User: The target is the type VII secretion protein EsaB from Staphylococcus pettenkoferi.

Target sequence: MINHKKVSIDFTNYGHDIYDLVIPLSITLKKLISLVIEDLELTIYILPNKAEILGKNILINENEYLSDTQIANGDIIKFI

Starting nanobody, numbered sequentially along the chain: EVQLVESGGGLVQAGGSLRLSCAASGSIFDDDVMGWYRQAPGKQRVVVASIRPEDLMIYSNSVKGRFTISRDNAKNTVYLQMNSLKPEDTAVYYCWLADESGDRYWGQGTQVTVSS

A model of the two together, with the target as the first chain:
Amino acid sequence: MINHKKVSIDFTNYGHDIYDLVIPLSITLKKLISLVIEDLELTIYILPNKAEILGKNILINENEYLSDTQIANGDIIKFI
Amino acid sequence: EVQLVESGGGLVQAGGSLRLSCAASGSIFDDDVMGWYRQAPGKQRVVVASIRPEDLMIYSNSVKGRFTISRDNAKNTVYLQMNSLKPEDTAVYYCWLADESGDRYWGQGTQVTVSS
């Protein structure tokens, strides 16, 4: 099994909910966004391209691999 | 074509546990997404959990920490381990499968009833 993190993903800026995820780190933020939208069948008119790790004042851009970020278990990742 | 057969539902007391199973057959591929919806009486069907082959797992906030989705790819079977069950978990639970083209398939559902 690849290294994974247990996180919460906050889509409330886009009219959706907060979800609990187990995420692989070997993908980009952009890929993660597309997979979550597809799997939950979310309706989003403007795709997120950035996220903030709440409480850490850290921004993640869509082209970053999650393995290159400081994401840790228990983090809340809010799309902005 | 895809067929999905759920099992493991039933009546359980609050605080109890159940394990749902869903066996998939037909035109099944390793990269298909599987998951569970539930529909409570008088409510719309809502996502409970999903799992991808690369083990991206998504859970509804309403089941936070109590449910675990898992997959046995050799058997084309997905499981939902439900712990610390509450009366508000009472619903028909539907297994689903989504292929790479975006087509979704649903089972017939299995009833879960949680009594106090």

All structures and changes in binding here are computed predictions, not measurements.

The first trial is V33->A in the binder's CDR1, where valine only grazes the target's D39. Is the variant predicted to bind worse than the starting design?

Expert: No, it is predicted to bind better, and it becomes the reference, the design later swaps build on and are compared with. Alanine still just brushes D39, while the binder's Y37 gains packing against the target's E41. A smaller side chain may let nearby residues settle closer.

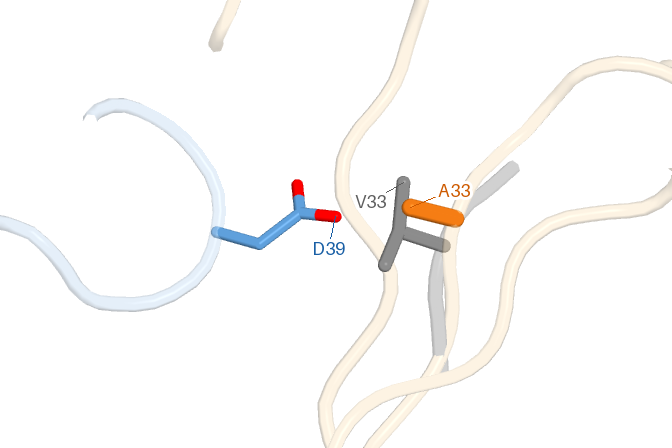
V33->A beside the target's D39, with the old side chain gray, the new one orange and target residues blue. In every panel, a dashed line is a polar contact in that particular model; the text follows the consensus of the predictions, so the two can differ.

User: The binder's E54, in CDR2, has a backbone hydrogen bond to the target's H4. How does E54->P affect the computed favourability of binding?

Expert: It drops sharply. Proline makes no lasting target contact, and the binder's Y37 loses its packing on E41. Proline's ring restricts the backbone and removes its amide hydrogen, which may distort this loop.

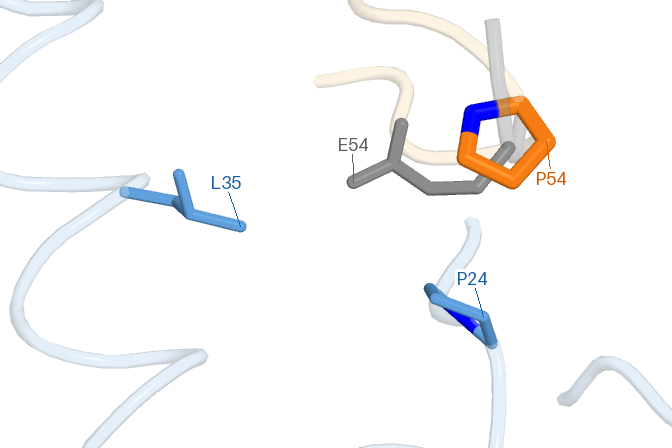
E54->P with the target's P24 and L35.

User: The binder's L56, in CDR2, rests against the target's I23, P24, L32 and L35. Could L56->V boost predicted affinity?

Expert: No, it likely reduces binding greatly. The variant has no reliable modelled placement on the target. Valine is shorter and branches nearer the backbone, so it probably cannot fill this hydrophobic patch as leucine does.

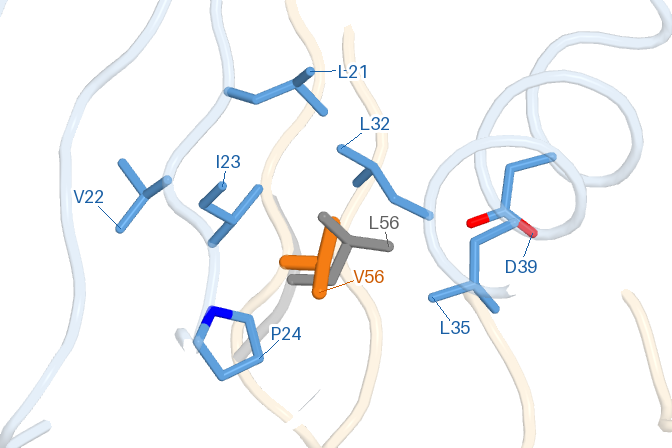
L56->V among the target's L21, V22, I23, P24, L32, L35 and D39.

User: What would you expect D55->F to do to binding strength? This CDR2 aspartate lies against the target's M1 and H4.

Expert: Probably nothing, so the reference stays. Phenylalanine keeps the contact with M1 but not with H4. Neither the negative charge nor the H4 packing seems essential here.

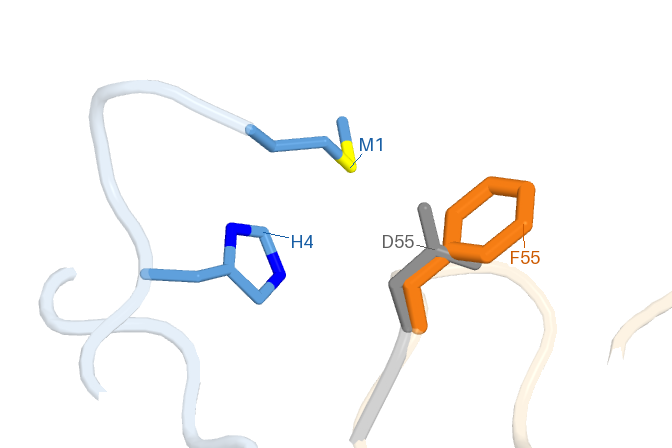
D55->F near the target's M1 and H4.

User: True or false: L56->Y, replacing the binder leucine that contacts the target's I23, P24, L32 and L35, strengthens predicted binding.

Expert: False; predicted binding gets much weaker, and no dependable bound arrangement emerges. Tyrosine's rigid ring and polar tip may not fit the patch. With valine also faring badly, the site appears to select for leucine's size and shape.

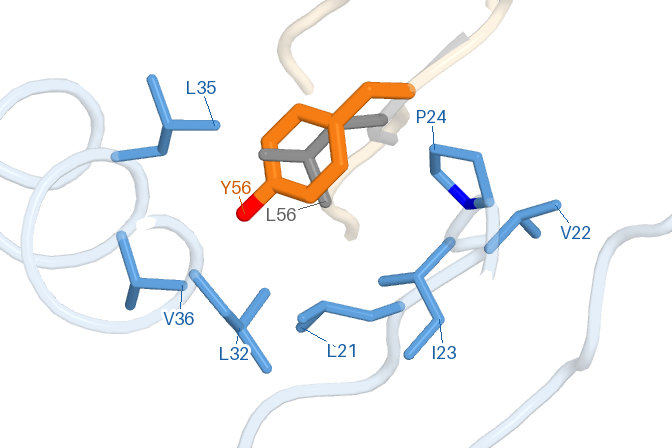
L56->Y with the target's L21, V22, I23, P24, L32, L35 and V36.

User: The binder's R52, in CDR2, leans on the target's L35 and D39 and forms salt bridges with E38 and D39. Is the R52->N variant predicted to bind worse than the reference?

Expert: Yes, far worse, and its position on the target is uncertain. Asparagine is short and neutral, so it probably gives up both the charge pairing with this acidic helix and the packing of arginine's long stem.

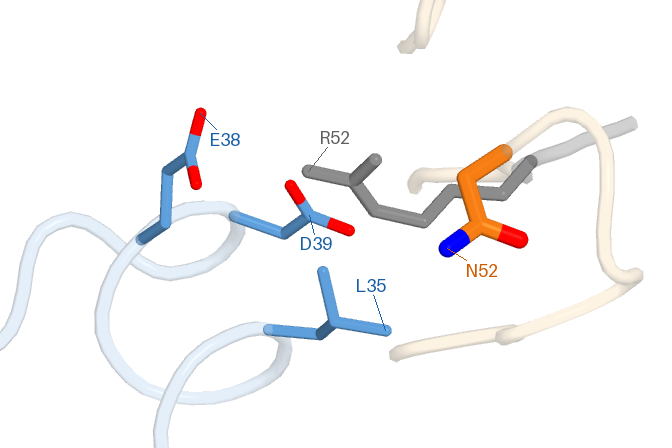
R52->N overlaid on the reference's pose, with the target's L35, E38 and D39.

User: The binder's I58, also in CDR2, nestles against the target's L21, V36, D39 and L40. How does I58->Y affect the computed favourability of binding?

Expert: It falls steeply, and the complex cannot be modelled with confidence. Isoleucine sits in a mostly hydrophobic spot between a target strand and helix, which is probably too tight for tyrosine.

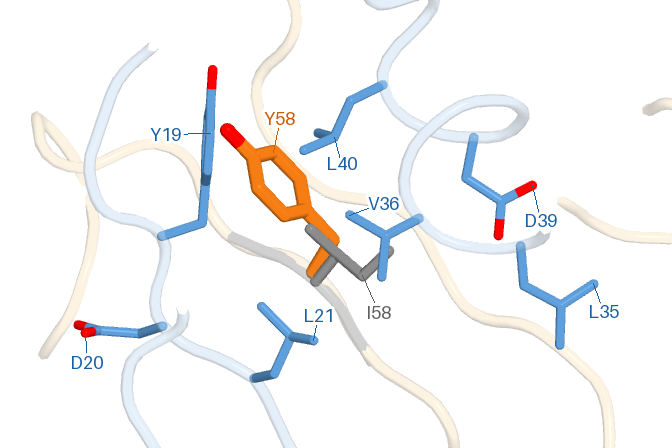
I58->Y overlaid on the reference's pose, with the target's Y19, D20, L21, L35, V36, D39 and L40.

User: In CDR3, the binder's R104 hydrogen-bonds to the backbone of the target's E38 and D39, and both packs and forms a salt bridge with E41. Could R104->K boost predicted affinity?

Expert: No, binding likely stays level, and arginine is retained. Lysine keeps only the salt bridge with E41, which suggests that arginine's extra contacts add little.

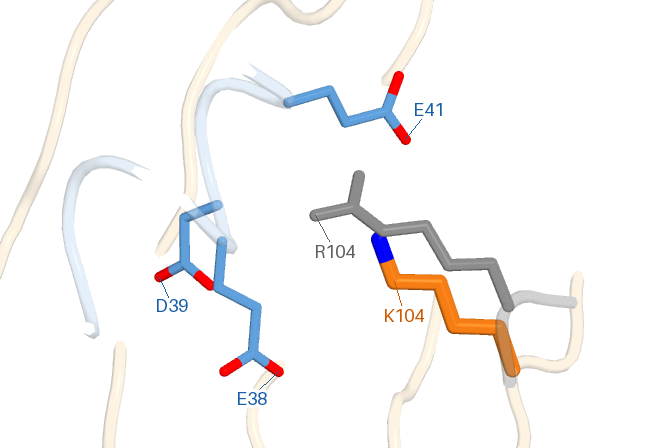
R104->K with the target's E38, D39 and E41.

User: The binder's Y59, in CDR2, lies against the target's D20, and their backbones share a hydrogen bond. What would you expect from Y59->N?

Expert: Probably much weaker binding, with no trustworthy pose predicted. Asparagine could in principle make the same backbone bond, so the ring itself seems to matter, perhaps by covering D20 or bracing the binder's strand.

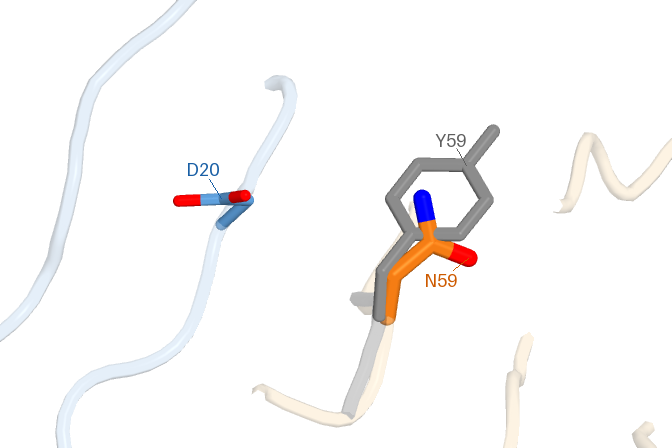
Y59->N beside the target's D20.

User: The binder's M57, in CDR2, pairs backbone to backbone with the target's V22 and packs against it. True or false: M57->F strengthens predicted binding.

Expert: False; predicted binding gets weaker. Phenylalanine keeps both V22 contacts, and the binder's L56 gains packing on L21. However, the binder's E54 loses its backbone hydrogen bond with H4, and R104 its bond to the backbone of D39. The stiffer ring may shift how the binder sits.

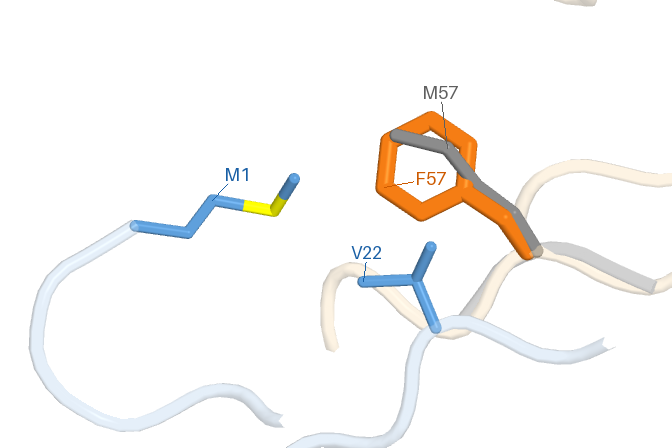
M57->F with the target's M1 and V22.

User: The reference's A33, in CDR1, makes only glancing contact with the target's D39. Is the A33->H variant predicted to bind worse?

Expert: No, it is predicted to bind better and becomes the reference. Histidine hydrogen-bonds to D39. The binder's E54 also gains a hydrogen bond to S26, and its N61 packs on Y19, while D55 loses its packing on H4 and R104 its bonds to the backbone of E38 and D39. A polar partner for D39, which neither valine nor alanine offers, plausibly explains the gain, though the other shifts may contribute.

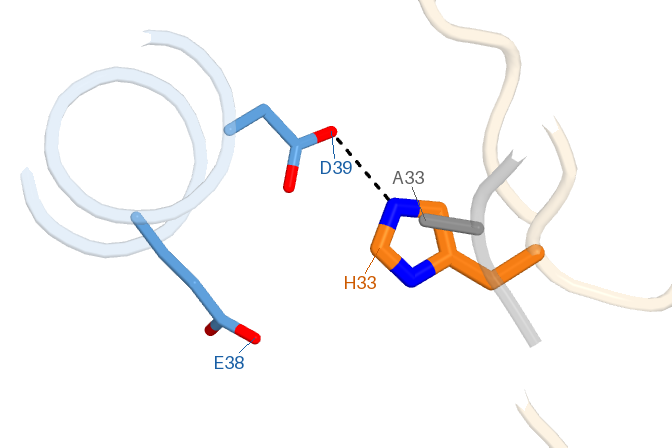
A33->H near the target's E38 and D39.

User: How is the computed favourability of binding affected by M57->Q, at the binder methionine that packs and backbone-pairs with the target's V22?

Expert: It goes down. Glutamine preserves both V22 contacts, and the binder's D55 regains packing on H4, so the contacts do not explain the decline. Methionine may suit V22 by being both flexible and nonpolar, whereas glutamine and phenylalanine each offer only one of those traits.

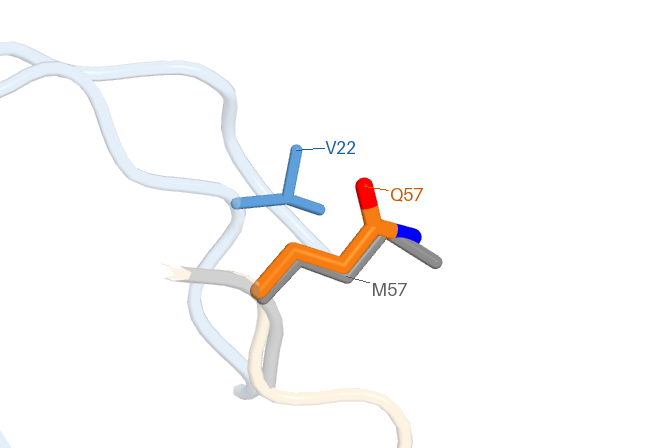
M57->Q beside the target's V22.

User: The binder's D55 now only skims the target's H4 and V22. Could D55->T boost predicted affinity?

Expert: No, it likely weakens binding a great deal. Threonine packs on H4, but the binder's R52 loses packing on D39, and E54 loses its contacts with P24 and S26. Phenylalanine was tolerated in an earlier reference, so the lost charge is an unlikely cause. Threonine's branching next to the backbone may instead reshape the loop.

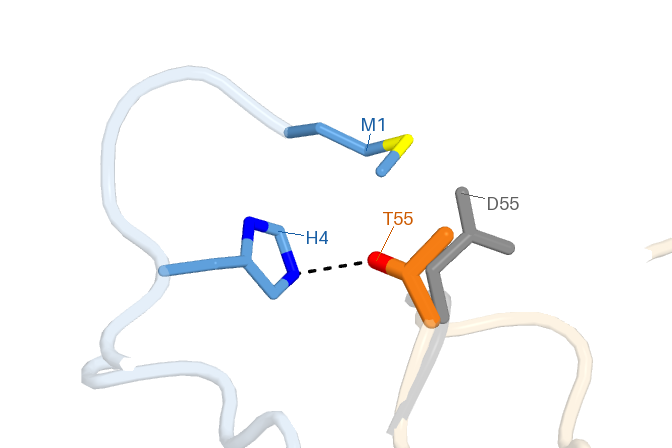
D55->T with the target's M1 and H4.

User: What would you expect I58->K to do, given that this binder isoleucine touches the target's L21, V36, D39 and L40?

Expert: Probably weaken binding severely, as no convincing bound pose is found. Although the acidic D39 is nearby, lysine would likely have to bury its charge among hydrophobic side chains.

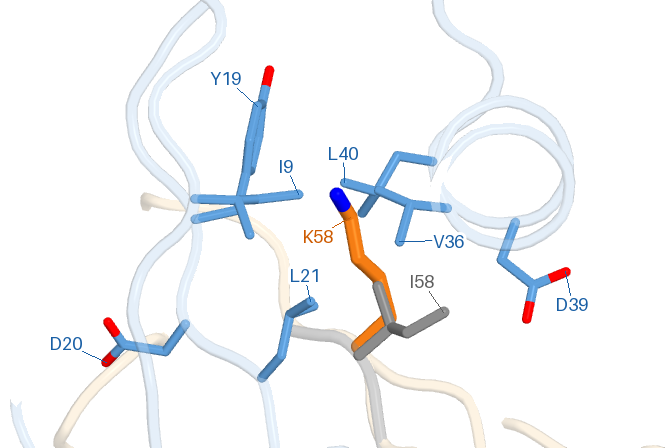
I58->K overlaid on the reference's pose, with the target's I9, Y19, D20, L21, V36, D39 and L40.

User: True or false: I58->T, at that same binder position against the target's L21, V36, D39 and L40, strengthens predicted binding.

Expert: False; predicted binding is far weaker. Threonine still touches L21, D39 and L40 but misses V36, which the binder's L56 now contacts. The binder's S50 loses its hydrogen bond and packing with D39, and E54 its bond to S26. Together with tyrosine and lysine, this suggests the spot needs a nonpolar side chain of about isoleucine's size.

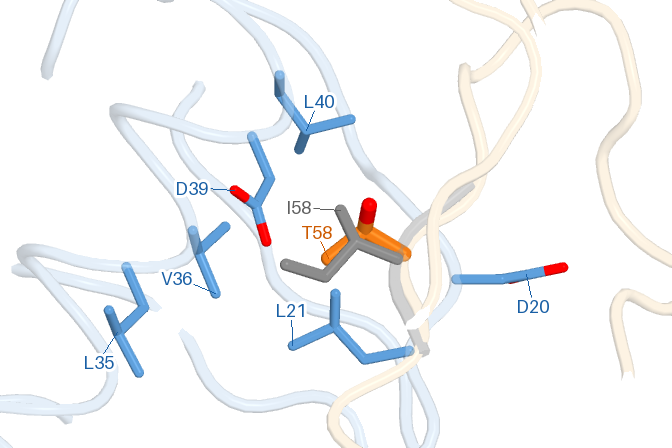
I58->T among the target's D20, L21, L35, V36, D39 and L40.

User: The binder's E54 now packs on the target's P24 and hydrogen-bonds to S26, besides its backbone bond with H4. Is the E54->D variant predicted to bind worse than the reference?

Expert: Yes, much worse. Aspartate keeps only the H4 bond. Elsewhere, the binder's R104 gains a salt bridge with E41 and a bond to the backbone of E38, while its V47 and N61 lose packing on E41 and Y19, respectively. The charge is unchanged, so glutamate's reach probably matters, and proline lacks that reach too.

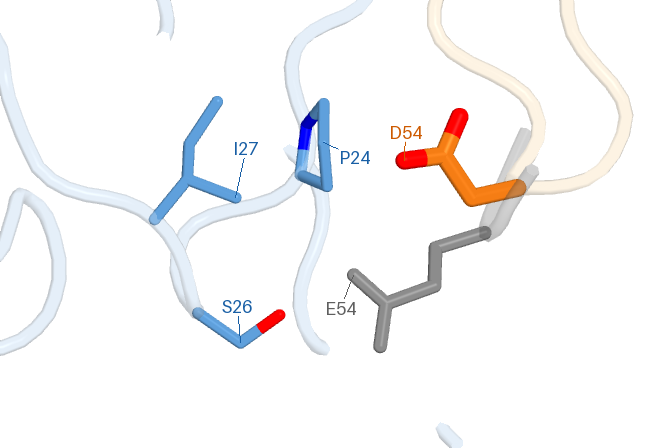
E54->D with the target's P24, S26 and I27.

User: The binder's G102, in CDR3, has no persistent contact with the target. How does G102->K affect the computed favourability of binding?

Expert: It goes up, and this variant becomes the reference. Lysine has no persistent target contact either, so direct interactions do not account for the gain. It might steady the loop or add long-range attraction to the acidic target surface, but both are conjecture.

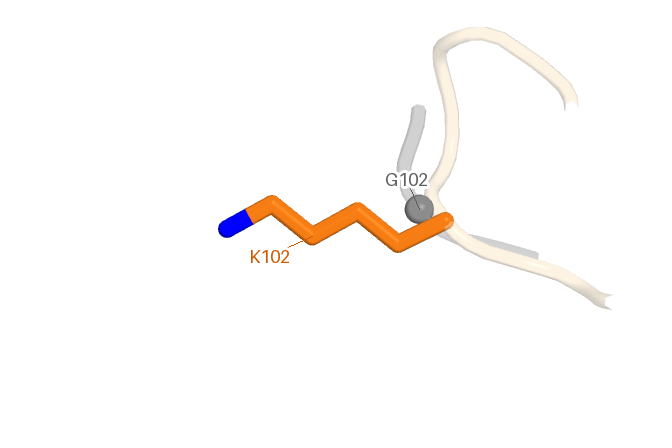
G102->K, with no target residue close enough to be drawn.

User: Which design is best overall, and what does this target want from a binder?

Expert: The best carries V33->H, reached through alanine, and G102->K. It is predicted to bind far better than the starting design, with a confidently modelled interface.

Final sequence: EVQLVESGGGLVQAGGSLRLSCAASGSIFDDDHMGWYRQAPGKQRVVVASIRPEDLMIYSNSVKGRFTISRDNAKNTVYLQMNSLKPEDTAVYYCWLADESKDRYWGQGTQVTVSS

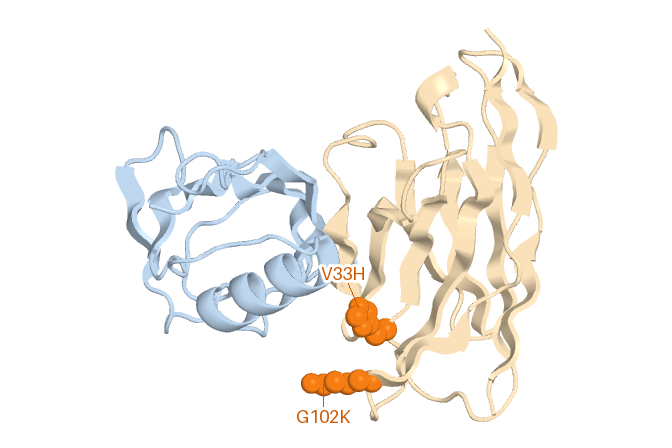
The whole final complex, with the target pale blue, the binder pale orange and the side chains that differ from the start as orange spheres.

The predictions favor an interface built around CDR2. The binder's L56 and I58 supply closely fitted aliphatic side chains, the first against the target's I23, P24, L32 and L35, the second against L21, V36 and L40. Its M57 and Y59 pair with the target's strand at V22 and D20, and their side chains count too, with flexible, nonpolar methionine preferred at 57 and the aromatic ring at 59.

The target's acidic E38, D39 and E41 are best met with positive charge and hydrogen-bond donors. The binder's R52 bridges E38 and D39, its H33 and S50 bond to D39, and its framework Y37 bonds to E41, although S50 and Y37 were never varied. Glutamate is favored at binder position 54, and lysine at 102 helps for unclear reasons. There is some latitude for lysine at 104 and phenylalanine at 55.

The predictions argue against resizing the side chains at 56 and 58, putting polarity or charge at 58, replacing R52 or Y59 with a short polar residue, and using phenylalanine or glutamine at 57. They also disfavor proline or aspartate at 54 and threonine at 55, where even modest changes appear to disturb the neighbouring contacts.